Redesigning a nanobody against a MarR-type protein

The target was an HTH marR-type domain-containing protein from Eubacteriales, possibly just one domain of it: MSYESLAHEFFQVMQQVHGRNTQKRVSDSMNGENFVLSYISQHEGDVIPSDIANAMGTTSARIAAVLNSLEKKGMVTRRIDEIDRRRILVNLTDLGTEEVRIQDELRLSYVINMFKVLGEDDAKEYVRLTKKLADNSLEDFM

The starting nanobody, numbered sequentially rather than by an antibody scheme, was: QVQLVESGGGLVQVGGSLRLSCVVSGSVAGIIGMGWYRQAPGKRREMVADISWDGSTVYAGSVKGRFTISRDNAKKTSYLQMNNVKPEDTGVYYCRLFSEGPYWGQGTQVTVSS

This is the structural model for those sequences.
């Protein structure tokens, strides 16, 4: 059996995948300034730096630096919350919104190419299996 | 700081050729590729060509077979060779770095005339 043997094979395959340019492209789209832009785009309503830091698993100082860079690039703005003046609200500019669109198109193209490699039937099964994992919490596995 | 500087744009006749260059300067970490995008008046910026650090390339369907992307890692430069240009190729061409953040050049104008 079978689960231990499958886990061994999975780890070996994932090591090969991790070293490929394809996996590095996914990683870059989920980190740094790209992550921050995507996070703000996905969260309608007030976005504050501490929420971003928590979502990235990083420090407030790191997020402040990332936001400074994005603001210099004209992609985000920051303002003091008029209701709770201890809070800084972060929003996308038009340029930031366009950058998210470009990143979303790249990500979509990437996933489509991956599905073409799998073929239609296997791609459908991949989505089904991924949803099965997503519907269960980590606690359900322990 | 990272800067991208495009050059080589200009006026070209239909069926002609141009070569665009993009030089990357500054301290650059985590680069996994370079690309070229273009924007025609009234249109969104769209991908033209992409080259990954491992040398693999991707092209928009409208330019496949006519344009070639390449790079010189020692010079930190990307090139876009544009052959058999069409009026549809007119626009501002932007160089892009692929890393954990968005890096764009200022753009270089390409105008295809008959």
């Amino acid at each position: 059996m079978s689960y231990e043997s499958l886990a061994h094979e999975f780890f070996q395959v994932m090591q090969q995948v991790h070293g490929r340019n394809t996996q590095k492209r996914v990683s870059d789209s989920m980190n740094g300034e790209n992550f921050v832009l995507s996070y703000i785009s996905q969260h309608e309503g007030d976005v504050i730096p501490s929420d971003i830091a928590n979502a990235m698993g990083t420090t407030s100082a790191r997020i402040a630096a990332v936001l400074n860079s994005l603001e210099k690039k004209g992609m985000v703005t920051r303002r003091i919350d008029e209701i709770d003046r201890r809070r800084i609200l972060v929003n996308l500019t038009d340029l930031g919104t366009e950058e998210v669109r470009i990143q979303d198109e790249l990500r979509l193209s990437y996933v489509i190419n991956m599905f073409k490699v799998l073929g239609e039937d296997d791609a459908k099964e991949y989505v089904r299996l991924t949803k099965k994992l997503a519907d269960n919490s980590l606690e359900d596995f322990m | 700081q990272v800067q991208l500087v495009e050059s080589g744009g200009g006026l070209v006749q239909v069926g002609g050729s141009l070569r665009l260059s993009c030089v990357v300067s500054g301290s650059v970490a985590g680069i996994i590729g370079m690309g070229w995008y273009r924007q025609a008046p009234g249109k969104r910026r769209e991908m033209v060509a992409d080259i990954s650090w491992d040398g693999s390339t991707v092209y928009a369907g409208s330019v496949k077979g006519r344009f070639t992307i390449s790079r010189d890692n020692a010079k930190k430069t990307s090139y876009l060779q544009m052959n058999n240009v069409k009026p549809e190729d007119t626009g501002v061409y932007y160089c892009r770095l692929f890393s954990e953040g968005p890096y764009w050049g200022q753009g270089t104008q390409v105008t295809v005339s008959s």

All structures and binding changes here were predicted by computation, not observed in experiments.

With R96I+S99K+G101D, the first mutant was predicted to bind far less tightly than its parent, the starting design. In the binder's CDR3, R96 had formed a salt bridge with the target's E99, which isoleucine cannot do, and the backbone of S99 had hydrogen-bonded to the target's N34. The mutant could not be placed reliably, so its new contacts were unknown.

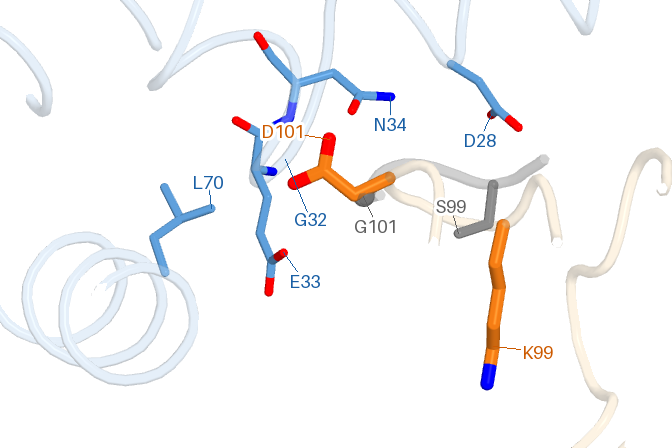
S99K and G101D overlaid on the parent's pose near target D28, E33 and N34, with old side chains gray, new ones orange and target residues blue. Only one of the repeated predictions is pictured each time, with dashes for its possible hydrogen bonds; the discussion ignores those that don't recur across predictions.

The predicted effect of R96H+S99N+G101I was a large reduction in binding, again without a dependable pose. Histidine is shorter than arginine and mostly uncharged, a poor partner for the target's E99. Binder G101 had only grazed the target's E33 and N34, but its flexibility may have mattered to the loop.

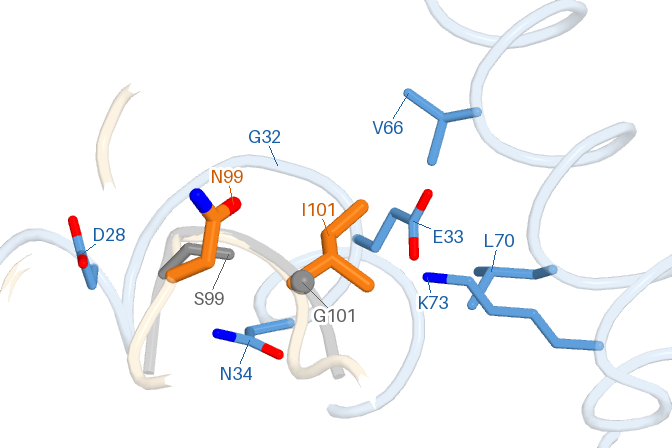
G101I and S99N overlaid on the parent's pose near target E33, N34 and K73.

The I32L+R96A+S99E mutant was a much weaker predicted binder than the parent, and its position was uncertain. I32, in CDR1, had rested against the target's K24, R25 and D28, and leucine kept its greasy character. Alanine, however, gave up the charge at 96, while glutamate added an acid near the target's acidic D28.

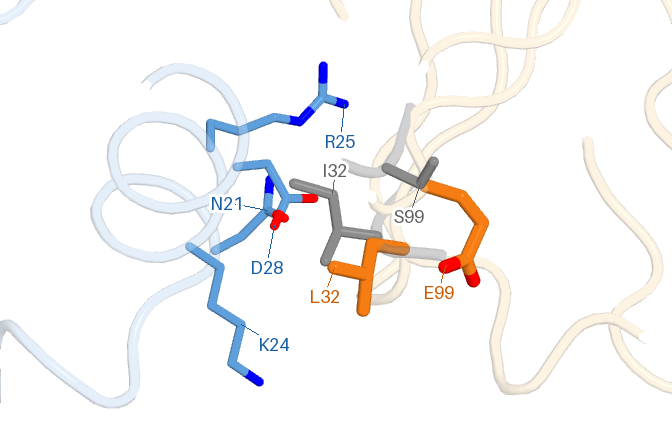
I32L and S99E overlaid on the parent's pose near target K24, R25 and D28.

With I51L+G101A+Y103G, the binder was expected to hold the target far less tightly. I51, in CDR2, had hardly met the target, whereas Y103 in CDR3 had leaned on the target's K73. Removing that ring and stiffening position 101 could have disturbed the loop, though there was no reliable pose to confirm it.

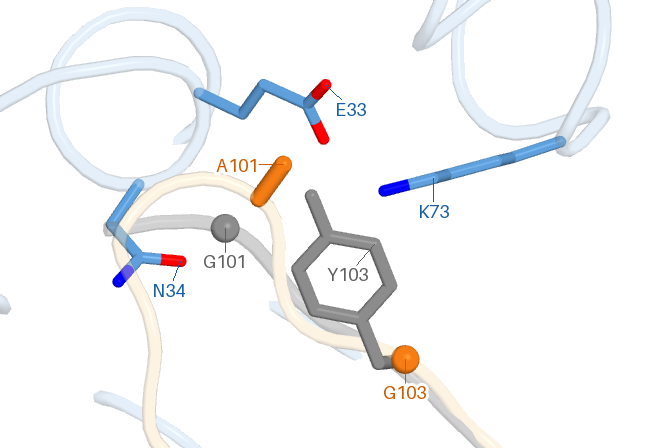
G101A and Y103G overlaid on the parent's pose near target E33, N34 and K73.

For D54Y+E100Y+P102I, the modelled effect was a large loss of binding, with no trustworthy placement. Binder P102 had nestled against the target's L37, M75 and E99, and the backbone of E100 had paired with the target's E33 and N34. Losing proline's rigidity may have unsettled that arrangement, although either bulky tyrosine could also have contributed.

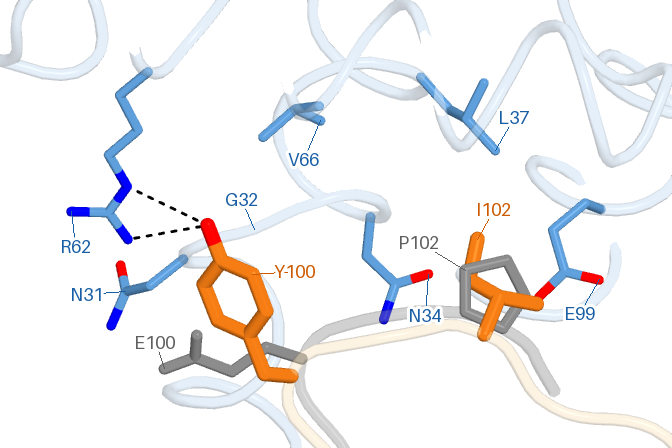
P102I and E100Y near target N31, N34, L37 and E99.

The I51L+S52Y+S99F mutant was also predicted to be far weaker than the parent. S52, in CDR2, had hydrogen-bonded to the target's N21 and R25. Both small serines became aromatic rings, so crowding was plausible, but the pose was too uncertain to show it.

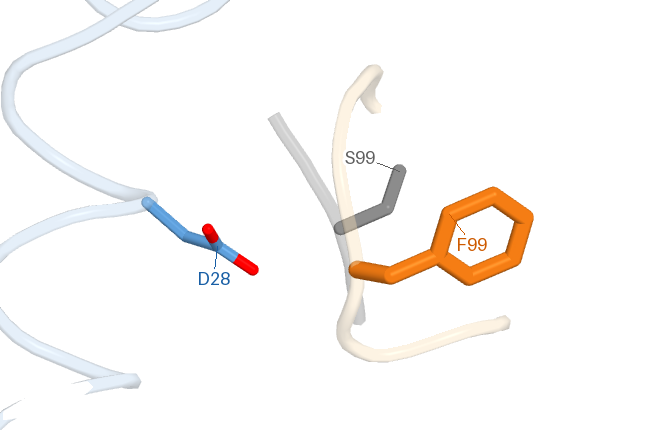
S99F overlaid on the parent's pose near target D28.

With I32N+W53N+E100T, the binder was predicted to bind more tightly. N32 hydrogen-bonded to the target's D28 and, through a backbone contact, to R25, where isoleucine had only packed. T100 kept the backbone pairing with the target's E33 and N34 while removing a negative charge beside D28. Position 53 just brushed the target's N21 before and after, and binder D54 took over the hydrogen bond to N21 from S52. A better polar match around D28 was a plausible reason for the gain, though no single mutation could be credited. This mutant became the parent.

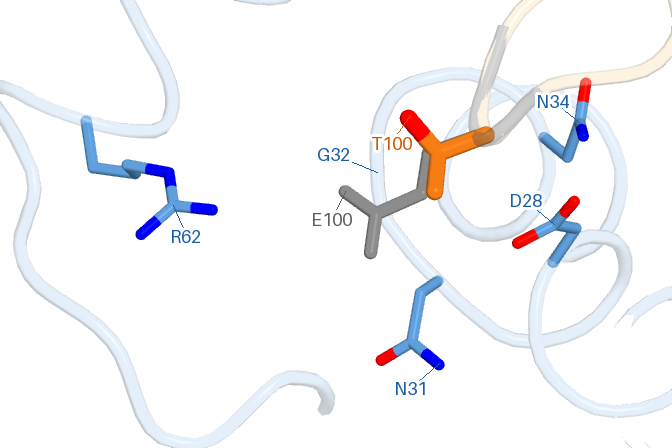
E100T near target D28, N31 and N34.

The computed effect of N32I+D54S+T100E, which undid two of those mutations, was a reduction in binding. I32 lacked asparagine's hydrogen bonds, S54 let go of the target's N21, and S52 lost its bond to the target's R25. E100 now found a salt bridge with the target's R62, but that apparently did not compensate. The parent stayed.

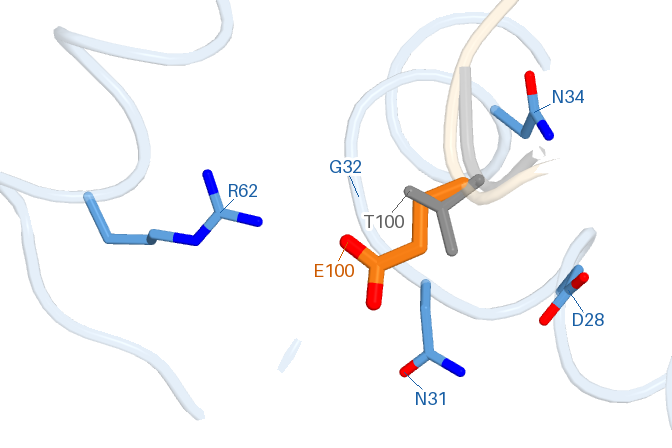
T100E near target D28, N34 and R62.

The R96L+F98Y+Y103R mutant was a far weaker binder in the prediction and had no convincing pose. Leucine could not maintain the salt bridge to the target's E99. Binder F98 had lain against the target's R25 and L106, where tyrosine would have to fit an extra hydroxyl, and R103 risked repulsion from the target's K73.

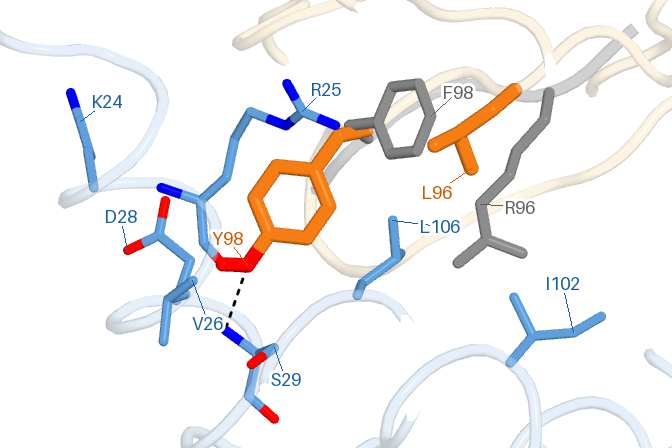
F98Y and R96L near target R25, I102 and L106.

With G33D+S52T+S99H, the binder was modelled as binding less tightly. D33, in CDR1, made no lasting contact. T52 touched the target's Y110 in place of N21 and R25, and H99 lost the backbone hydrogen bond to the target's N34. Binder D50 picked up contacts with L106 and Y110, but T100 came away from D28 and N31, suggesting that CDR3 had loosened.

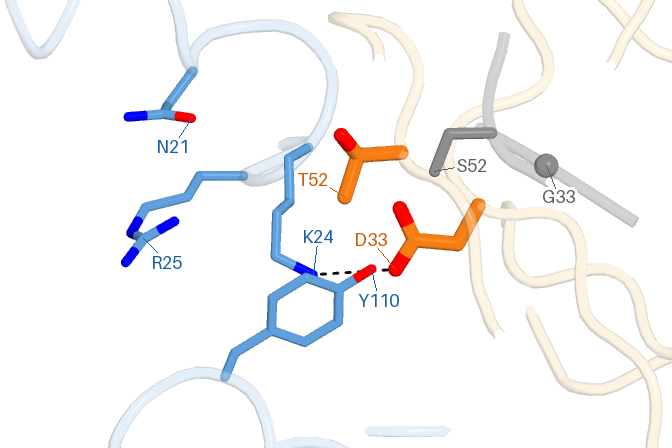
S52T and G33D near target N21, R25 and Y110.

The predicted effect of D50G+R96K+F98W was a steep drop in binding. Glycine removed the salt bridge from D50, in CDR2, to the target's R25. Lysine kept the charge at 96 with less reach, and tryptophan enlarged the ring at 98. With no reliable pose, these effects could not be separated.

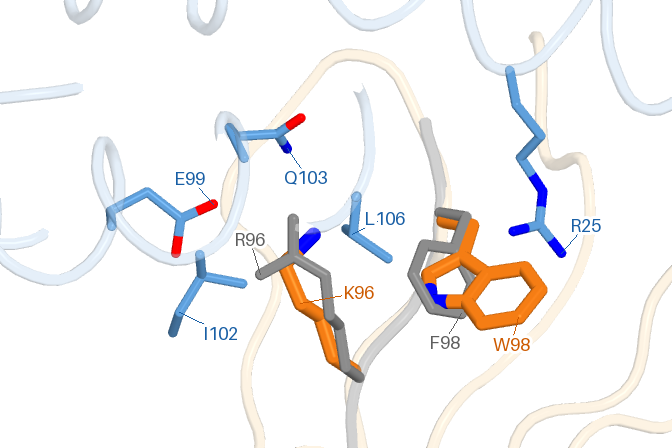
F98W and R96K overlaid on the parent's pose near target R25, E99 and L106.

The S52L+T100D+G101E mutant was computed to be much weaker than the parent. L52 still touched the target's R25 but no longer hydrogen-bonded to it. D100 kept the backbone pairing yet lost a further bond to the target's N34, and E101 pressed its negative charge against the target's E33. Adding acids to this already acidic patch was a likely cost.

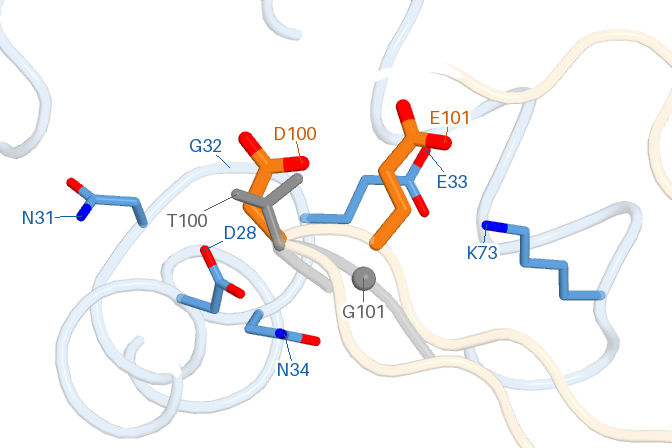
T100D and G101E near target D28, E33 and N34.

With G33T+D50E+S99T, the binder was expected to bind far less tightly, and it could not be placed with confidence. E50 kept the charge that had paired with the target's R25 but lengthened the side chain, while the threonines added branching at 33 and 99. Tight spacing might have explained the loss, but the contacts could not settle it.

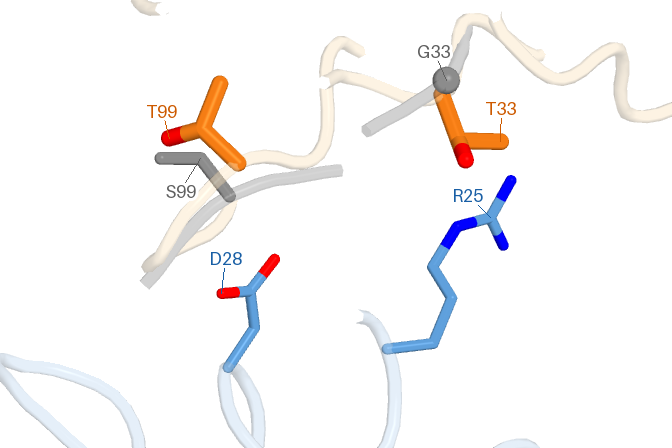
S99T and G33T overlaid on the parent's pose near target R25 and D28.

The predicted effect of D54N+S56L+F98D was an improvement in binding. D98 traded phenylalanine's contact with the target's L106 for a salt bridge to R25 and a hydrogen bond to N34. In CDR2, N54 exchanged the bond to the target's N21 for one to the backbone of H18, and lay against G19 and R20. L56 packed on the target's N21 and Y110, with a backbone hydrogen bond to Y110, where serine had scarcely made contact. Binder N32 and S52 lost hydrogen bonds to D28 and R25, respectively. The added charge pairing and broader CDR2 surface presumably outweighed that, and all three mutations passed together into the new parent.

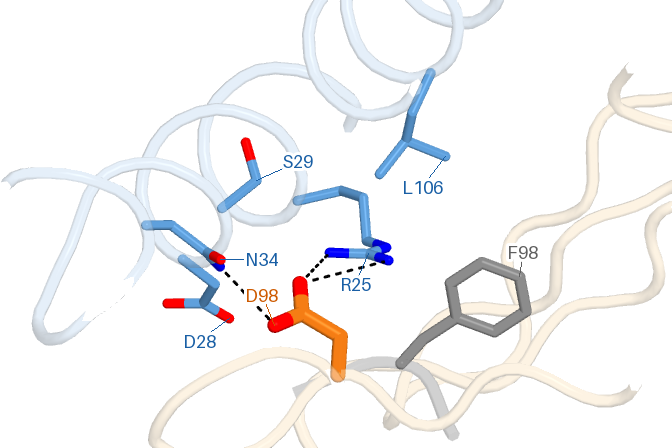
F98D near target R25, N34 and L106.

The D50P+P102H+Y103G mutant was a far weaker predicted binder than this parent, and it shifted on the target. P50 gave up the salt bridge to the target's R25 and the hydrogen bonds to Y110. H102 made new hydrogen bonds to the target's E33, N34 and E99, but positions 102 and 103 both lost hold of K73. The new bonds apparently could not replace the old anchors.

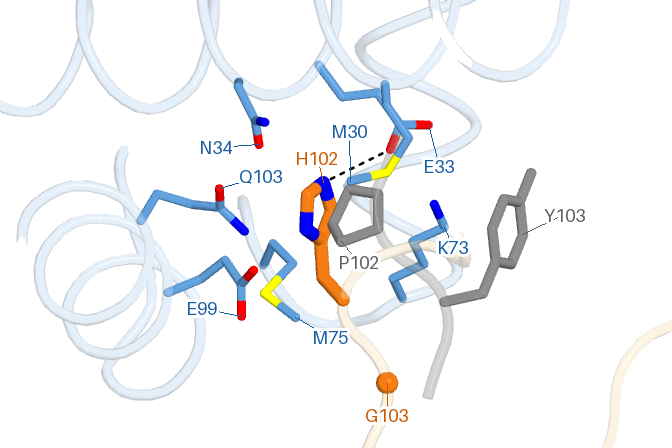
P102H and Y103G near target E33, N34, K73 and E99.

The best design overall therefore carried I32N+W53N+D54N+S56L+F98D+E100T. It was predicted to bind far better than the start, with a confidently modelled interface.

Its sequence was: QVQLVESGGGLVQVGGSLRLSCVVSGSVAGINGMGWYRQAPGKRREMVADISNNGLTVYAGSVKGRFTISRDNAKKTSYLQMNNVKPEDTGVYYCRLDSTGPYWGQGTQVTVSS

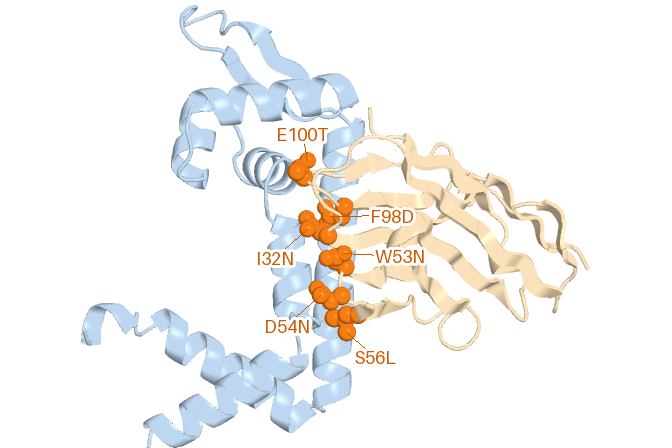
The final complex, with the target pale blue, the binder pale orange and side chains that differ from the start as orange spheres.

So what did this target want? The predictions favored matched charges, with binder D50 and D98 meeting the target's R25, and binder R96 meeting the target's E99. Every mutant that replaced D50 or R96 fared far worse, even with the charge preserved, although always alongside other mutations. They also favored neutral polar side chains at binder positions 32 and 100 near the target's D28, asparagine at 54 by the target's H18 loop, and leucine at 56 against its Y110. Binder V58 extended that hydrophobic surface, framework Y37 and W104 covered the target's I102, and P102 and Y103 held its K73.

The predictions favored keeping binder G33, S52, S99 and G101 small and unchanged, and preserving the CDR3 backbone pairing with the target's E33. They argued against larger rings at 98, acids at 100 and 101, and stripping the ring from 103. Since every mutation came in a group, these remained inferences about combinations rather than proof for any one residue.